The target was a DUF1934 domain-containing protein, possibly represented here by a single domain. Its binding site lay mostly on β-strands, with a few adjoining loops, and presented a mixture of nonpolar, polar and charged side chains.

Target sequence: MENIKIKLTSKITQEDQSATFSRTGFGTIEQLDNGFRVNYQEENKNGNVPVKLLIKPKELVMQRGKIEDNDYTMMKFEPGEKKNCRIIAHSKIMDLTSVTNKLDFSGEIGENMQLNVEYDLFSGLYLVGNYAIKIDFYH

The binder was a nanobody (VHH), with the starting sequence: QLQLVESGGGLVQAGGSMRLSCAASGSTGFYVSGWHRQAPGKQRELVAAILKGKENYDDSVKGRFTISRDNTKNTVYLQMNSLKVEDTAVYYCARWYVHDSDDTYWGQGTQVTVSS

Co-folded model of the target and the binder:
Amino acid sequence: MENIKIKLTSKITQEDQSATFSRTGFGTIEQLDNGFRVNYQEENKNGNVPVKLLIKPKELVMQRGKIEDNDYTMMKFEPGEKKNCRIIAHSKIMDLTSVTNKLDFSGEIGENMQLNVEYDLFSGLYLVGNYAIKIDFYH
Amino acid sequence: QLQLVESGGGLVQAGGSMRLSCAASGSTGFYVSGWHRQAPGKQRELVAAILKGKENYDDSVKGRFTISRDNTKNTVYLQMNSLKVEDTAVYYCARWYVHDSDDTYWGQGTQVTVSS
């Protein structure tokens, strides 16, 4: 289990509009038999938010917030598959679907590491947006 | 910076109707749009939310309130019918990103008072 710093950058595209944002954090990374487990605190204006990543060669699970809180996100990504995602915001549940176009992870513990995921997010039949997320991990 | 301005509040008798408006200016519209309310001495609570034509309502207002969005005016509405005294509150419009509600943008609020 190694200490790391996190930088997340994201680009969201909807129709002809786009937006970008970034987040920083600090936490730990653990080598698993077939991937990595990351636990970090995302720095935020209203205090830190816990984030958990399970990174496998063809699967990413990202949990943001606490399941017992009124604000919680479970995102699942698997290239070529539709995956159910759950977003709880302001105490209301939204079940959405991710369609993953790219999932790449590079580097080893002790090196700089990078995760790239590109996906479409759907609310039923409606496209919410196209997302491109890059997460950099620094030792 | 996204800025939200509510309008349309005021005094109404029980059983009456009122329409609130929330005009937005500034940044792009990748947001869930919602209405919250806060009665005196109570916590602010979500009343209704809309995302790409999908609507969610608090149980206390289902069948009476309708949220809608006019994309050409970048405006969100709350149509309130069959109003009750317990609907009396300051109503706030809000917008937040689907993936990150920690950065919720709030209006200044508009008072709705329902008299018996």
């Amino acid at each position: 289990m190694e200490n790391i710093k996190i930088k997340l950058t994201s680009k969201i595209t909807q129709e002809d509009q786009s937006a970008t944002f970034s987040r920083t954090g600090f936490g730990t990374i653990e080598q698993l038999d077939n991937g990595f487990r990351v636990n970090y605190q995302e720095e935020n204006k209203n205090g830190n938010v816990p984030v958990k990543l399970l990174i496998k060669p063809k699967e990413l699970v990202m949990q943001r917030g606490k399941i017992e809180d009124n604000d919680y996100t479970m995102m699942k990504f698997e290239p070529g598959e539709k995956k159910n995602c759950r977003i709880i915001a302001h105490s209301k549940i939204m079940d959405l679907t991710s369609v993953t176009n790219k999932l790449d992870f590079s580097g080893e513990i002790g090196e700089n590491m990078q995760l790239n995921v590109e996906y479409d997010l759907f609310s039923g039949l409606y496209l919410v947006g196209n997302y491109a997320i890059k997460i950099d991990f620094y030792h | 910076q996204l800025q939200l301005v509510e309008s349309g509040g005021g005094l109404v008798q029980a059983g009456g109707s009122m329409r609130l408006s929330c005009a937005a200016s500034g940044s792009t519209g990748f947001y869930v749009s919602g209405w919250h309310r806060q009665a005196p001495g109570k916590q602010r609570e979500l009343v209704a939310a809309i995302l790409k034509g999908k609507e969610n309502y608090d149980d206390s207002v289902k069948g009476r309130f309708t949220i809608s969005r006019d994309n050409t005016k970048n405006t969100v509405y709350l149509q309130m019918n069959s109003l009750k005294v317990e609907d009396t509150a300051v109503y706030y419009c809000a917008r937040w990103y689907v993936h990150d509600s920690d950065d919720t943008y709030w209006g200044q609020g508009t008072q709705v008072t329902v008299s018996s």

Structures and outcomes alike were computed rather than measured. Residues are numbered sequentially along each chain, not by an antibody scheme. Each trial was compared with the parent, meaning the best design up to that point.

The first trial, G29S/K52V, was predicted to strengthen binding. In CDR1, Gly29 had only grazed target Gln14, whereas serine hydrogen-bonded to it. In CDR2, replacing Lys52 removed a salt bridge to target Glu15, but valine stayed against the target's Tyr126, reached Val128 and formed a backbone hydrogen bond to Ser123. Binder Leu51 and Lys54 also settled onto target Leu96. Closer packing and new hydrogen bonds probably outweighed the lost charge pair, although neither edit could be credited alone. Both were carried forward.

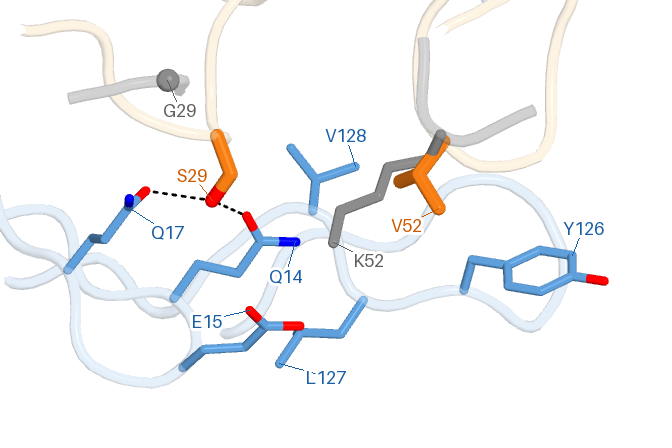
G29S/K52V near target Gln14, Glu15, Tyr126 and Val128, with old side chains in gray, new ones in orange and target residues in blue. These views use one predicted model apiece and draw its polar contacts as dashes; a bond that most other predictions lack is treated as absent in the text.

D103P, in CDR3, was predicted to be tolerated but brought no gain, so the parent was retained. The aspartate had formed salt bridges with target Arg23 and Lys45, while proline made no lasting contact. Either those bridges contributed little, or new packing elsewhere, such as binder Tyr97 on target Phe21, compensated.

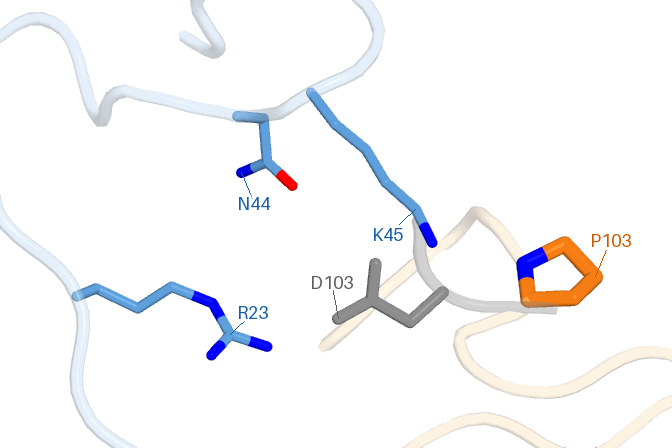
D103P beside target Arg23, Asn44 and Lys45.

With F30G, computed binding went down, and the edit was discarded. The CDR1 phenylalanine had lain across target Ile12 to Gln14 and Gln17 to Ala19. Glycine offered only a backbone hydrogen bond to target Gln14, which apparently could not replace the surface covered by the ring.

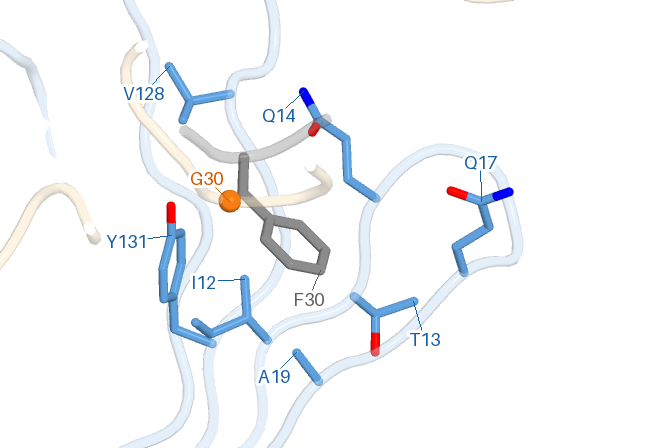
F30G with target Ile12, Gln14, Gln17 and Ala19.

S27T/F30S came out behind in the prediction and was not kept. Binder position 27 merely brushed target Gln17 with either side chain. Ser30 made only glancing contacts in place of the ring's broad packing, and neighbouring Ser29 lost its hydrogen bond to target Gln14. Loss of the ring was the likelier cause, though this trial did not separate the edits.

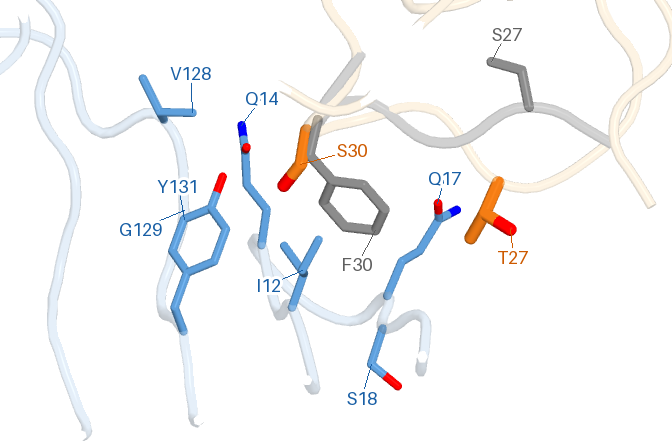
S27T/F30S with target Ile12, Gln14, Gln17 and Val128.

The CDR2 pair K54T/E55T left computed binding about level, and the parent stood. Binder Lys54 had rested against target Leu96 and Ser123, whereas the shorter threonine scarcely reached the latter. Position 55 had no stable contact before or after. Neither original side chain therefore appeared essential.

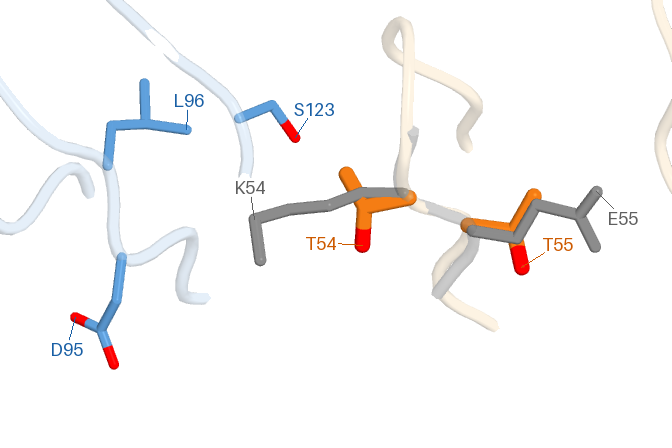
K54T/E55T near target Asp95, Leu96 and Ser123.

F30L was predicted to be tolerated, without displacing the parent. Leucine gave up target Ile12 and Thr13 but still covered Gln14 and Gln17 to Ala19. This suggested that a bulky nonpolar side chain could serve at binder position 30 without being aromatic.

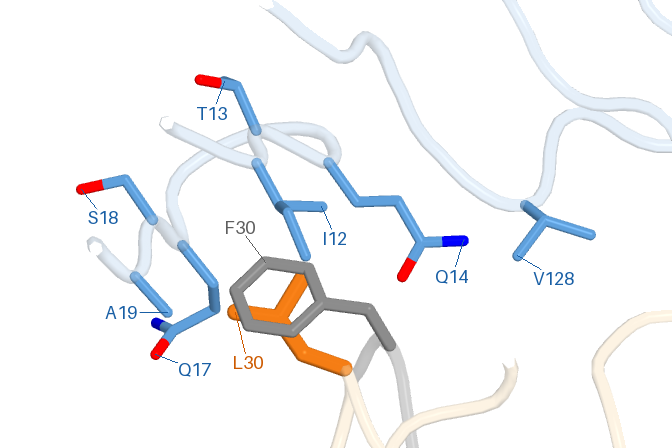
F30L against target Ile12 to Gln14 and Gln17 to Ala19.

T104Q, in CDR3, was predicted to be severely damaging and was rejected. Threonine had both hydrogen-bonded to and packed against target His90, a loop residue also contacted by binder His36, Trp96 and Trp106. Glutamine kept a hydrogen bond to it and added a backbone one to target Lys45, but lost the packing. The hydrogen bond from binder His36 to target His90 also disappeared, as did the contact of binder Trp96 with target Ala89. The longer side chain may have disturbed a snug arrangement that suited compact threonine.

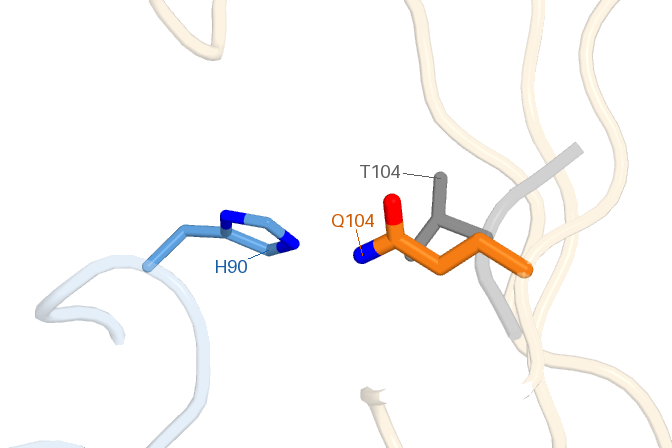
T104Q beside target His90.

Computed binding hardly moved with D102T/D103L, which was not adopted. Binder Asp102 had formed a salt bridge with target Arg64 and contacted the target's Asn44 and Asn46, but sat near its like-charged Glu42. Threonine simply hydrogen-bonded to target Arg64, while Leu103 exchanged the aspartate's salt bridges for packing on target Arg23. Relief of repulsion and new packing may have balanced the losses.

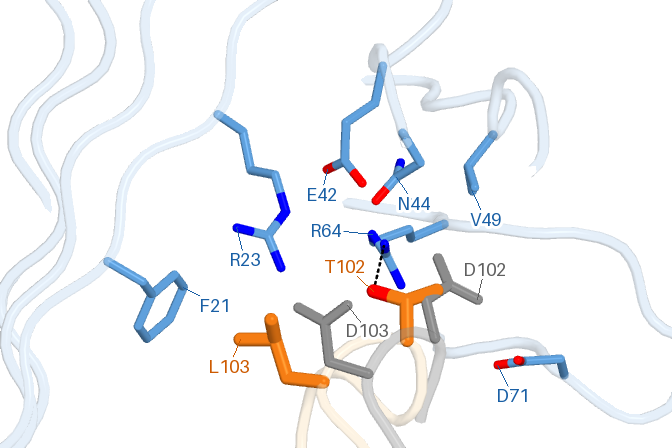
D102T/D103L among target Arg23, Glu42, Asn44 and Arg64.

D100L came out roughly even in the prediction, leaving the parent in place. This CDR3 aspartate had paired with target Arg23 and Arg64 while lying close to the acidic Glu42. Leucine instead leaned on target Phe21 and Arg64, so nonpolar contact seemed about as useful here as a charge that met both attraction and repulsion.

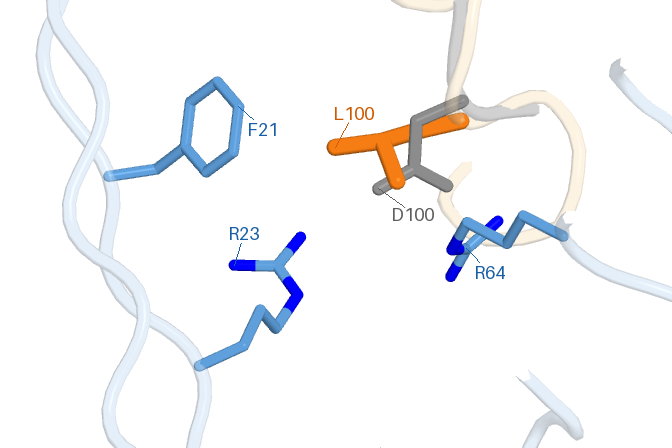
D100L with target Phe21, Arg23 and Arg64.

F30T was predicted to weaken binding and was set aside. Threonine retained contact with target Ile12 and Gln14 but not with Gln17 to Ala19. Because phenylalanine and leucine both covered that stretch, threonine was probably too short.

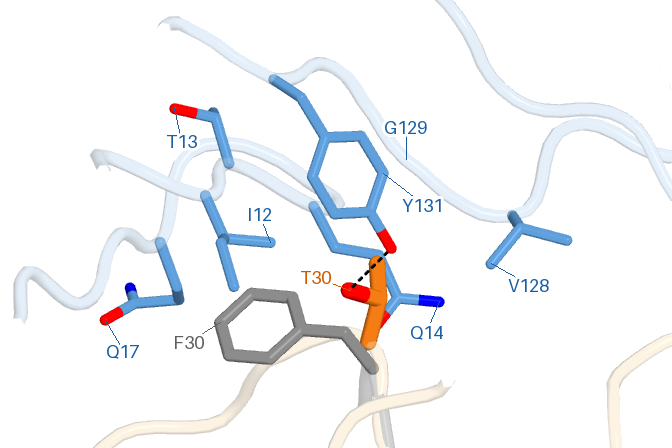
F30T near target Ile12, Thr13, Gln14 and Gln17.

F30S, now on its own, was predicted to diminish binding and was dropped. Serine only skimmed target Ile12, Gln14, Val128 and Tyr131. The result showed that this edit was unfavorable in the model even without S27T, consistent with a need for bulk at this position.

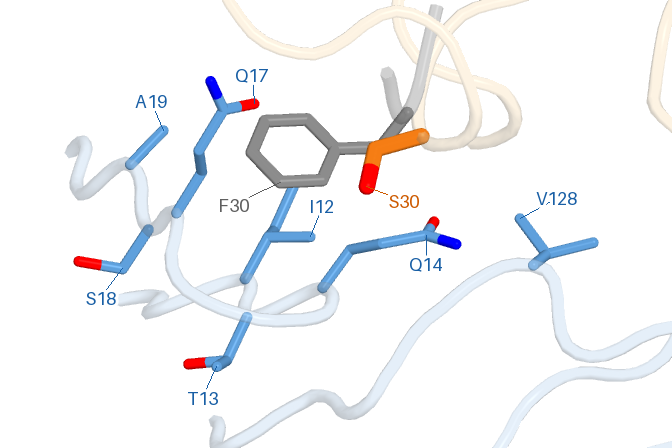
F30S with target Ile12, Gln14, Ala19 and Val128.

With H99L, in CDR3, computed binding went up. Histidine had contacted target Phe21 and Tyr131 and hydrogen-bonded to the latter. Leucine lost that bond but nestled among target Met75, Ile87, Leu121 and Tyr131. This largely hydrophobic patch presumably suited an aliphatic side chain better than a polar ring, which is costly to remove from water. The edit joined the parent.

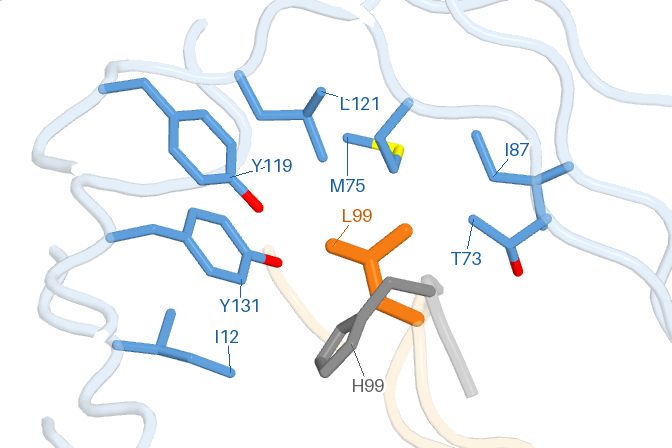
H99L among target Met75, Ile87, Leu121 and Tyr131.

The charge reversal D100R was predicted to be advantageous and was also carried forward. In the new parent, binder Asp100 had retained a salt bridge only to target Arg23. Arginine paired instead with target Glu42 and lay against the target's Phe21 and Arg64, despite the nearby positive charges of Arg23 and Arg64. Leucine had made similar packing without benefit, so the added salt bridge may have been decisive, although leucine was tried in an earlier parent.

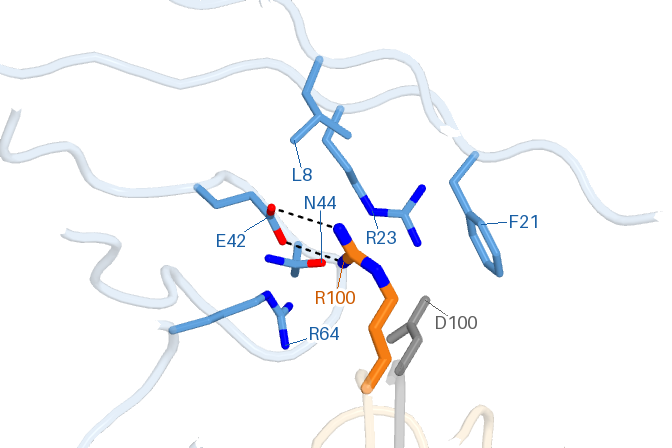
D100R with target Phe21, Arg23, Glu42 and Arg64.

L51V, in CDR2, came out behind in the prediction, so leucine stayed. It had packed against target Met94, Leu96 and Val128, whereas valine held no persistent contact. Both side chains are hydrophobic, which pointed to reach as the missing property.

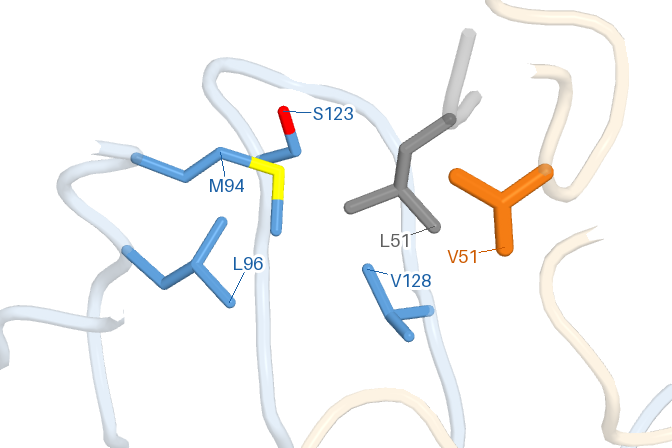
L51V facing target Met94, Leu96 and Val128.

D58W/V98E was predicted to weaken binding and was not retained. In CDR2, Trp58 rested on target Lys92, which the aspartate had hardly reached. In CDR3, Val98 had sat loosely near target Ile87, Met94, Leu96, Leu121 and Val128, while glutamate hydrogen-bonded to and packed against target Tyr131. Binder Leu51 also lost contact with target Met94. Placing a charge in such nonpolar surroundings may have cost more than the new contacts returned, but neither edit was isolated.

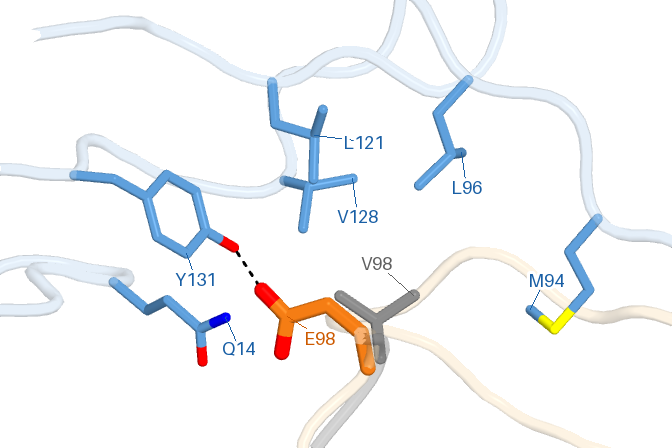
V98E near target Met94, Leu96, Leu121, Val128 and Tyr131.

The best design overall carried G29S/K52V/H99L/D100R. It came out far ahead of the starting nanobody in the prediction, and its interface was modelled with confidence.

Final sequence: QLQLVESGGGLVQAGGSMRLSCAASGSTSFYVSGWHRQAPGKQRELVAAILVGKENYDDSVKGRFTISRDNTKNTVYLQMNSLKVEDTAVYYCARWYVLRSDDTYWGQGTQVTVSS

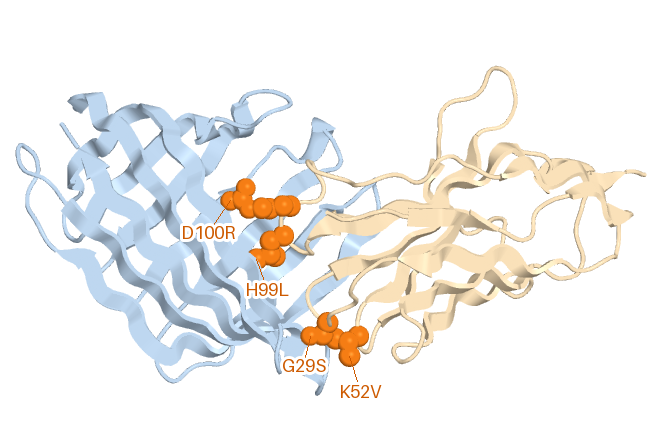
The final complex, with the target in pale blue, the binder in pale orange and the side chains changed by G29S/K52V/H99L/D100R as orange spheres.

Taken together, the predictions favored a binder whose nonpolar side chains reached the target's strands. Binder position 30 needed bulk, as phenylalanine or leucine, to cover target Gln17 to Ala19. Leucine was preferred at position 51, against target Met94, Leu96 and Val128, and at position 99, against target Met75, Ile87, Leu121 and Tyr131. Polar residues did well where they also packed, as binder Thr104 did on target His90, alongside Trp96 and framework residues, and as binder Arg100 did between target Phe21 and Glu42. Binder Ser29 and Val52 were favored as a pair, whereas positions 54, 55, 102 and 103 accepted the substitutions tried, even at the cost of salt bridges. The predictions argued against small residues at position 30, a shorter side chain at 51, possibly a charge at 98 and, most strongly, glutamine in place of the compact threonine at 104.